# Antibody variants against the Spo0A C-terminal domain

The target was a sporulation initiation factor Spo0A C-terminal domain-containing protein from Lachnospiraceae: MREKNIYEKIAEKYNTTPEEVRREMQIAIDTGFDNPDPAVQEEWKKMTLKGERPTPEEVINYAVKKTKRKIKI

The starting binder was an antibody Fv: VH: QVQLVESGGGVVQPGRSLRLSCAASGFIFMVSNMHWVRQAPGKGLEWVAVILAALDITYSVDSVKGRFTISRDNSKNTLFLQMNSLRAEDTAVYYCAKDTSQGGRSNGFDVWGQGTTVTVSS VL: QSVLTQPPSVSAAPGQKVTISCSGSSSNIGRYSVSWYQQLPGTAPKLLIYDNNKRPSGIPDRFSGSKSGTSTTLGITGLQTGDEADYYCGTLDSKLWSLVFGGGTKLTVL

Modelled complex:
């Protein structure tokens, strides 16, 4: 049995679907990314992005690297 | 059901501290951006601070910078506001609020708590 | 004193229509989506309109929002006595680097 990914773990805890978890993560990221504060924008610039906007996977990967451990649920 | 419940308000003298709590239920707290909004007696709404779900990035209105700290504990679904060096002008009802889960890059607060009252007076 | 200007009060009779204006600038309403809130006496605010003109579930279609340039308007038709409340517009502001609310408008239904 394969290990559950972060979306599946959160979905199980909150009795919802992994798709809904990912959707809500993206909405929250988008709102935060549109924040005009230069200090907030400097934090986003520390991440490596493939496109114009952060994805949930990119935020999770960055958070894991920054703390050097898995995200606690 | 989706709910936010604030606590920790009270009457304090200027220069003292208070810590507000906001218990969250019924939504995915750990992926939500969370805010504090206050309302002085007889006055309008004033945004105070936000903590972003992404990376726990925080920012606040200039009048509270250096004095107030927003934080969260995702394991307990709880939002906090540490208020130091309180002043008379901080007297208000403090609401916790959740950013909308709606699409379209909206800037709305779709869930609010009932508020907790902070009174700073001599 | 808010950078978003609302009239202090408006009034109309039951069954009528009222509009509540909110004027801002290119650094706020002209750039970011607008939300509107209703605050009934003694209660917490409730979201009426998000993303300029969208209603959350449970908000009747007699509440409407619109935005043009640097101004936004809340429309309420079929006024009821239960609509007596304070109404606030809200948005981001790029010069203040913060969320801002209008000063609020008291609606009286007579």
């Amino acid at each position: 049995m394969r290990e559950k990914n972060i979306y599946e773990k959160i979905a199980e805890k909150y009795n919802t679907t992994p798709e809904e978890v990912r959707r809500e993560m993206q909405i929250a990221i988008d709102t935060g990314f549109d924040n005009p504060d230069p200090a907030v924008q400097e934090e986003w610039k520390k991440m490596t992005l493939k496109g114009e906007r952060p994805t949930p996977e990119e935020v999770i990967n960055y958070a894991v690297k920054k703390t050097k451990r898995k995200i606690k649920i | 059901q989706v709910q936010l419940v604030e606590s920790g308000g009270g009457v304090v003298q200027p220069g003292r501290s208070l810590r507000l709590s906001c218990a969250a239920s019924g939504f995915i707290f750990m992926v939500s951006n969370m805010h504090w909004v206050r309302q002085a007696p007889g006055k309008g709404l004033e945004w105070v601070a936000v903590i972003l779900a992404a990376l726990d990035i925080t920012y606040s209105v200039d009048s509270v910078k250096g004095r107030f700290t927003i934080s969260r504990d995702n394991s307990k679904n709880t939002l906090f506001l540490q208020m130091n060096s309180l002043r008379a002008e901080d007297t208000a009802v403090y609401y916790c609020a959740k950013d909308t889960s709606q699409g379209g890059r909206s800037n709305g607060f779709d869930v609010w708590g009932q508020g907790t009252t902070v009174t700073v007076s001599s | 004193q808010s950078v978003l200007t609302q009239p202090p009060s408006v009034s109309a009779a039951p069954g009528q229509k009222v509009t509540i204006s909110c004027s801002g600038s290119s650094s706020n309403i002209g750039r970011y989506s607008v939300s509107w809130y209703q605050q009934l006496p003694g209660t917490a605010p409730k979201l009426l309109i998000y993303d300029n003109n969208k209603r959350p579930s449970g908000i009747p279609d007699r509440f409407s929002g619109s935005k043009s340039g640097t101004s936004t308007t809340l429309g309420i038709t079929g006024l009821q006595t239960g609509d007596e409340a304070d109404y606030y517009c809200g948005t981001l502001d790029s010069k203040l680097w913060s969320l801002v609310f209008g000063g609020g408008t008291k609606l009286t239904v007579l």

The site was largely helical. Throughout, H: and L: mark the antibody's heavy and light chains, target residues have no prefix, and numbering is sequential along each chain. CDR-H1 lay against I10, Y14 and the stretch from V21 to A28, while CDR-H2 met G32, V40, E43, W44, Y62 and A63. CDR-H3 reached the charged residues R23, E24, D34 and R53, and CDR-L3 covered P36 to P38.

All structures and outcomes here were computed rather than measured, each effect coming from a comparison of how a structure predictor scored the interfaces.

## The CDR3 loops and the helix around A28

The first mutant, L:W97S, was predicted to bind more tightly than the start. The tryptophan in CDR-L3 had rested against P36, D37 and P38, whereas serine touched only D37. Lost contact hardly explained a gain, although a small polar group may have suited the aspartate's surroundings better than a bulky ring. This mutant became the working design.

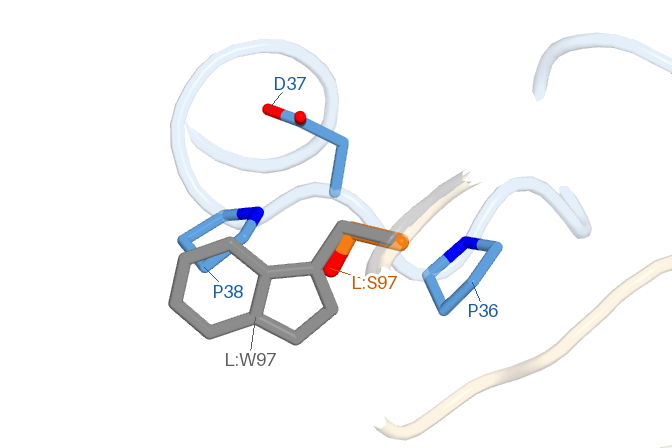
L:W97S beside target P36, D37 and P38, with the old side chain in gray, the new one in orange and target residues in blue. In every panel, a dashed line is a polar contact in that particular model; the text counts only contacts that most of the models share.

In CDR-H3, H:R105Q scored below the working design. Arginine had formed a salt bridge with D34, despite lying near the like charge of R53. Glutamine still touched D34 but had no charge to pair with it. That loss apparently outweighed both the relief from repulsion and new contacts from H:V31 to E24 and L:Y32 to P36, so arginine stayed.

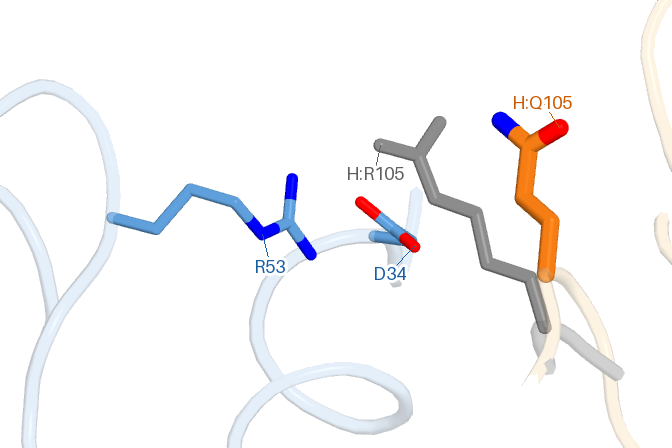
H:R105Q with target D34 and R53.

For H:N33Y, in CDR-H1, the predicted effect was strongly negative. Asparagine had sat against A28 and made a hydrogen bond to its backbone. The tyrosine mutant could not be placed reliably on the target, so its contacts were unknown. A large ring plausibly did not fit where a short amide had approached the helix so closely.

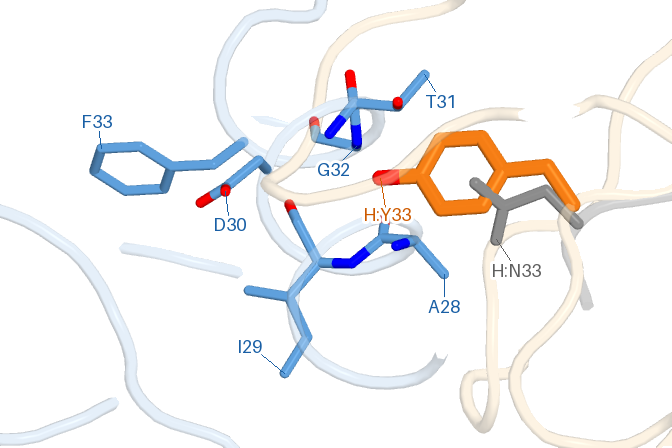
H:N33Y, overlaid on the earlier design's pose, with target residues A28 to F33.

Back in CDR-L3, L:S97N scored about level with the working design. Asparagine touched D37 just as serine had, suggesting that either small polar residue would serve. The salt bridge from H:R105 to D34 disappeared in this model without an evident cost, a caution against reading too much into any single contact. Serine was retained.

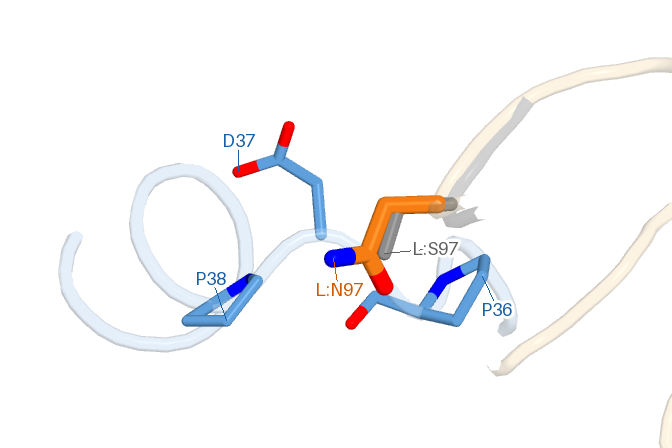
L:S97N next to target P36, D37 and P38.

The CDR-H3 mutant H:S101G was far inferior by the score. Serine had leaned on E24 and made a backbone hydrogen bond with R23, while glycine only grazed I27 and T31. H:R105 also lost its pairing with D34 and its proximity to R53, though H:V31 gained E24. Glycine allows many more backbone conformations, so the substitution may have unsettled the whole loop.

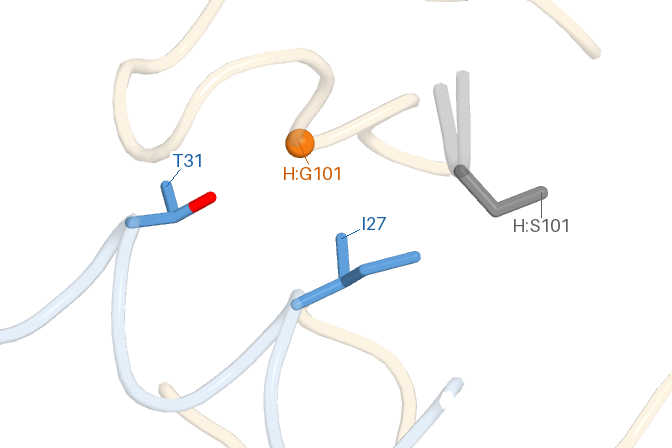
H:S101G near target I27 and T31, with the old binder overlaid on the new pose.

H:R105G was predicted to bind more weakly. With the side chain gone, the position lost its salt bridge and kept no consistent contact with the target. A new backbone hydrogen bond between framework H:N74 and K13 did not make up the difference. Together, the glutamine and glycine mutants suggested that a positive charge near D34 was useful even with R53 close by.

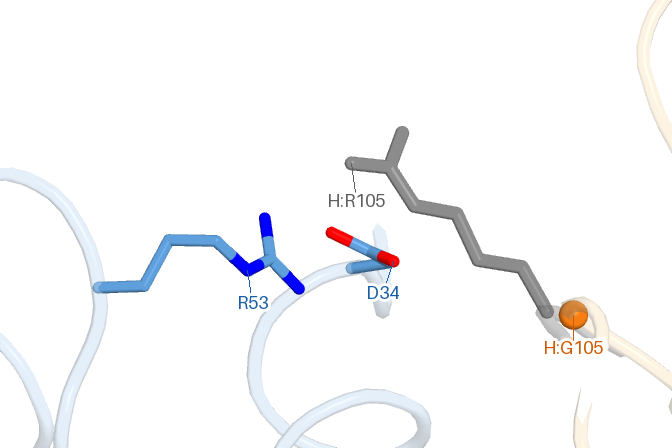
H:R105G with target D34 and R53.

H:S101T left the score essentially unchanged. Threonine preserved both the backbone hydrogen bond with R23 and the contact with E24, so there seemed to be room for its extra methyl group but no reward. The working design kept serine.

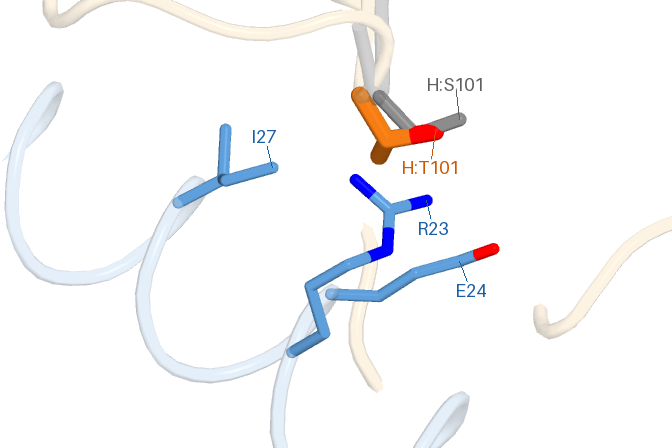
H:S101T alongside target R23, E24 and I27.

In CDR-H1, H:V31K scored far below the working design. Valine had made a nonpolar contact with M25, and the lysine mutant yielded no trustworthy complex. One likely reason was the cost of putting a long, charged side chain where a compact hydrophobic one had met methionine.

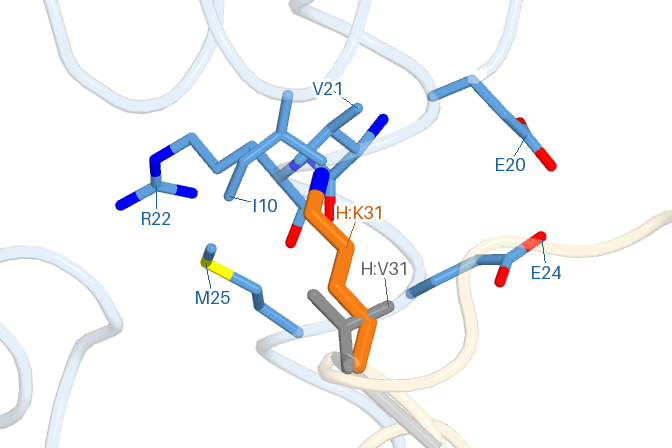
H:V31K, overlaid on the earlier design's pose, among target residues including I10, V21, E24 and M25.

The CDR-L3 substitution L:L92Y had a large negative predicted effect. Leucine had lain against the ring of P36, but with tyrosine the binding arrangement became uncertain. Aromatic rings often pair well with proline, so the trouble may have been size or shape, though no reliable contacts were available to settle it.

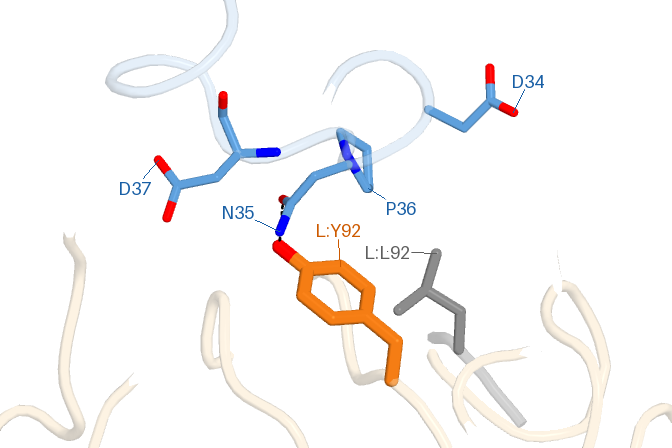
L:L92Y beside target D34, N35, P36 and D37.

## CDR-H2 and the surface around W44

H:A54P was predicted to bind much more weakly. Alanine had touched W44, and proline reached I29 and V59 as well, but the antibody shifted on the target. H:L55 gained E43 and W44, and H:Y59 gained a hydrogen bond to D37. Meanwhile H:M30 left Y14, and H:N33 lost both its packing and its hydrogen bond at A28. Proline's constrained backbone may have bought local contact at the expense of CDR-H1.

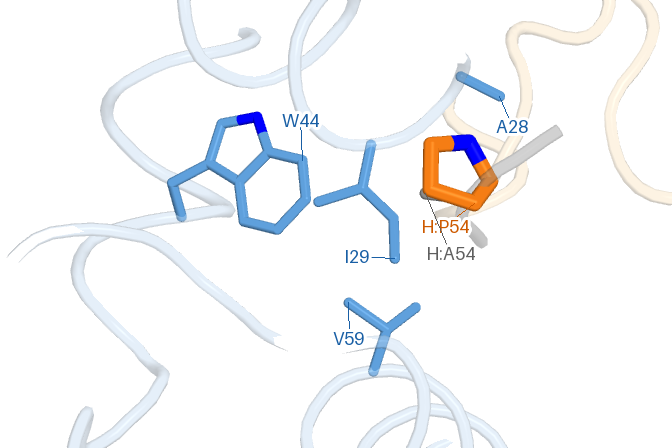
H:A54P with target A28, I29, W44 and V59.

Nearby, H:I57L scored above the working design. Leucine contacted V40 and E43, as isoleucine had. Elsewhere, H:L55 picked up M47, H:N74 made a backbone hydrogen bond with K13, and L:S97 let go of D37. The local contacts did not explain the gain, but moving the side chain's branch point may have let the loop settle differently. The substitution was carried forward with L:W97S.

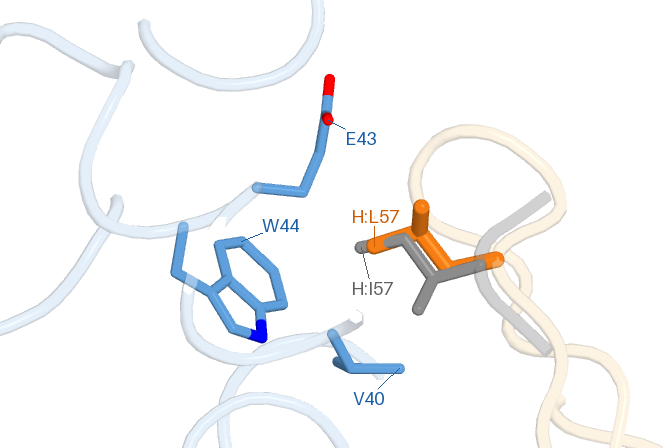
H:I57L against target V40, E43 and W44.

On that background, the predicted effect of H:A54L was positive. Leucine exchanged alanine's contact with W44 for M25, I29 and V59, and its neighbor H:L55 also reached V59. It appeared to fill a hydrophobic patch without the backbone restriction of proline, and without the accompanying losses in CDR-H1. The working design now carried H:A54L/H:I57L/L:W97S.

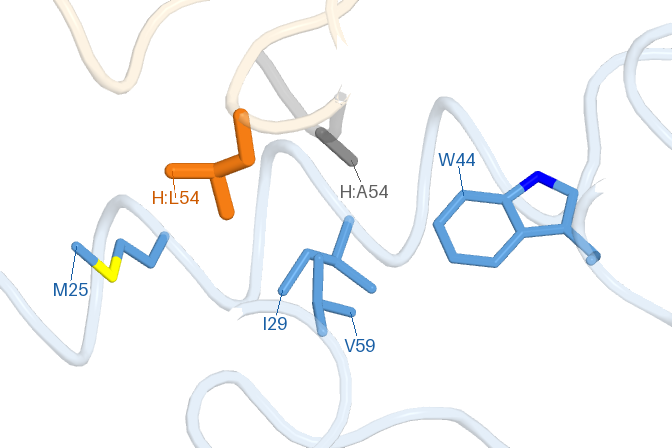
H:A54L among target M25, I29, W44 and V59.

## CDR-H1, from Y14 to G32

H:F29G scored far below this working design. Phenylalanine had only brushed Y14, and glycine made no lasting contact, so the direct change was small. The neighbors changed more: H:I28 lost V21 and E24 while gaining I10, and H:M30 lost Y14. A phenylalanine at this position commonly points into the antibody and supports CDR-H1, and removing it probably disturbed the residues that did face the target.

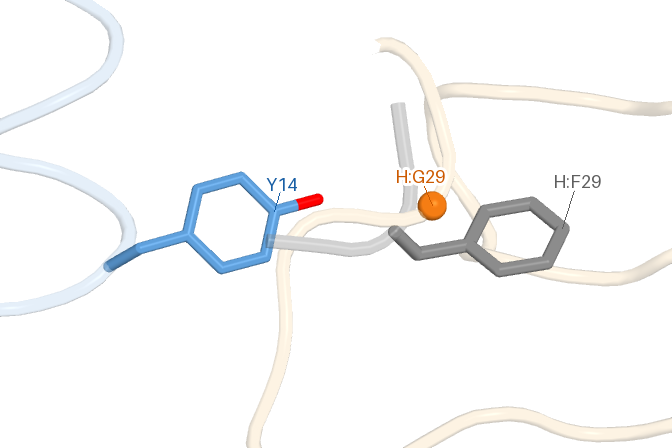
H:F29G near target Y14.

The mutant H:N33F was much inferior by the score. Its ring touched A28, T31 and G32 but could not replace asparagine's hydrogen bond to the A28 backbone. New backbone hydrogen bonds joined H:F29 to Y14 and H:G104 to T31, and H:L52 reached V40. However, H:I28 lost V21 and E24, and H:M30 lost Y14. As with tyrosine, an aromatic ring here seemed to prevent CDR-H1 from seating properly, whatever it gained elsewhere.

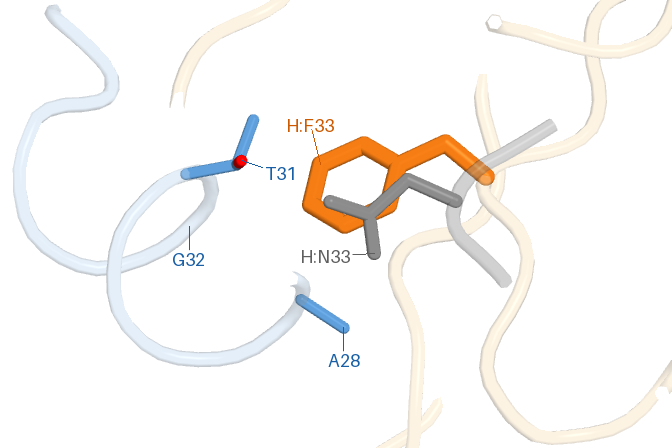
H:N33F against target A28, T31 and G32.

## CDR-H2 and CDR-H3 near N35 and I27

H:V50M was predicted to bind about as tightly as the working design. This CDR-H2 valine had no regular partner on the target, and the longer methionine only just reached N35. So marginal a contact apparently added little, and valine stayed.

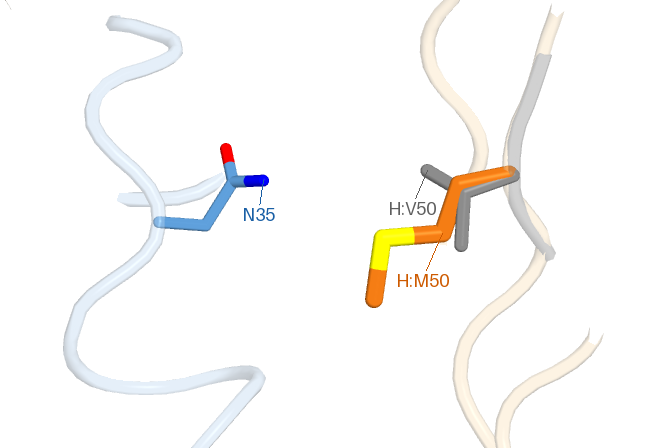
H:V50M near target N35.

The predicted effect of H:T58H, also in CDR-H2, was neutral. Threonine had skimmed V40, while histidine made no persistent contact. Unlike its neighbor H:L57, this position seemed to contribute little to the interface, and the substitution was not kept.

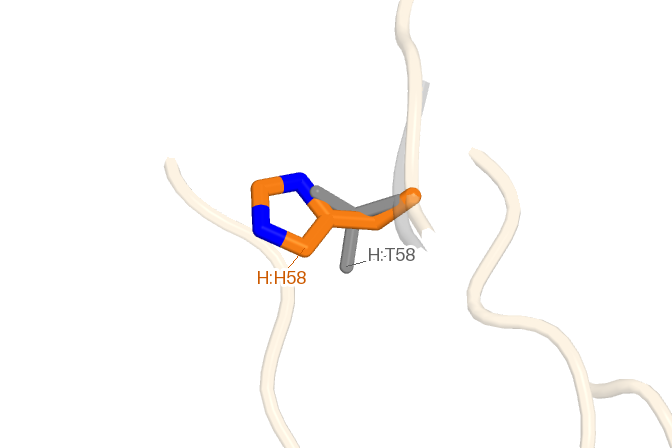
H:T58H, with no target residue close enough to be drawn.

In CDR-H3, H:G103S made no appreciable difference to the score. Glycine had lain at the edge of contact with I27, and serine lightly touched both I27 and T31. The loop evidently tolerated a small side chain here, but the working design was left as it was.

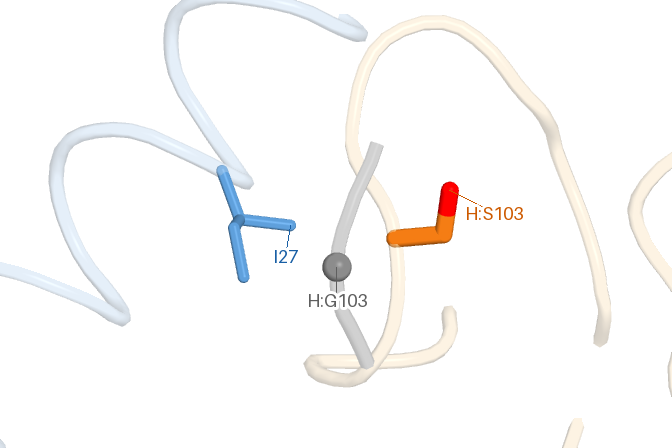
H:G103S near target I27.

H:S101Y scored below the working design. Tyrosine rested on I27, giving up the contact with E24 and the backbone hydrogen bond with R23. Threonine had preserved those interactions and held its score, whereas glycine and tyrosine both lost them and fell, glycine more steeply. A small hydroxyl-bearing side chain therefore seemed best able to hold the loop against this helix.

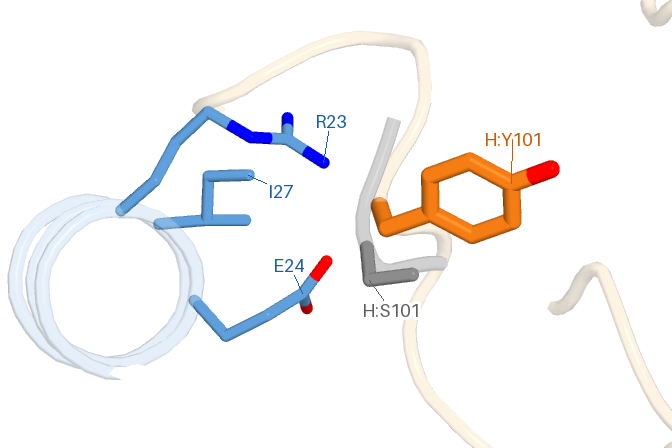
H:S101Y with target R23, E24 and I27.

## The interface as a whole

The best design of the series was H:A54L/H:I57L/L:W97S: VH: QVQLVESGGGVVQPGRSLRLSCAASGFIFMVSNMHWVRQAPGKGLEWVAVILALLDLTYSVDSVKGRFTISRDNSKNTLFLQMNSLRAEDTAVYYCAKDTSQGGRSNGFDVWGQGTTVTVSS VL: QSVLTQPPSVSAAPGQKVTISCSGSSSNIGRYSVSWYQQLPGTAPKLLIYDNNKRPSGIPDRFSGSKSGTSTTLGITGLQTGDEADYYCGTLDSKLSSLVFGGGTKLTVL

It was predicted to bind far more tightly than the start, and its interface was modelled with confidence.

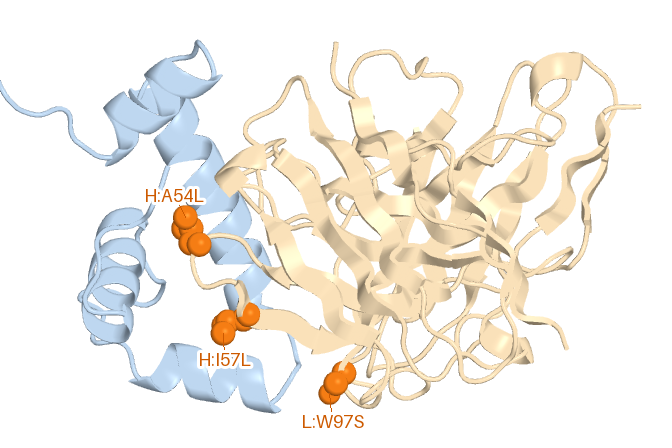
The whole final complex, with the target in pale blue, the binder in pale orange and the side chains of H:A54L/H:I57L/L:W97S as orange spheres.

The predictions favored an interface carried mainly by nonpolar heavy-chain side chains. In CDR-H2, H:L54 met M25, I29 and V59, and H:L57 met V40 and E43. Beside them, H:L52 touched G32 and H:L55 covered V59, Y62 and A63, although neither was varied. In CDR-H1, H:I28 and H:M30 gathered around Y14, apparently supported by H:F29, and the compact H:V31 lay against E24 and M25.

The favored polar residues were a short amide at H:N33 for the A28 backbone, serine or threonine at H:101 beside R23 and E24, and arginine at H:105 opposite D34. On the light chain, the scores preferred leucine to tyrosine at L:92, against P36, and a small polar residue to tryptophan at L:97. They were indifferent to the substitutions tried at H:50, H:58 and H:103.

The predictions argued against aromatic rings at H:33, H:101 and L:92, lysine at H:31, and loss of the charge at H:105. They also disfavored changes likely to reshape a loop, namely glycine at H:29 or H:101 and proline at H:54. Added hydrophobic contact was favored when it left CDR-H1 seated against Y14 and the helix around A28.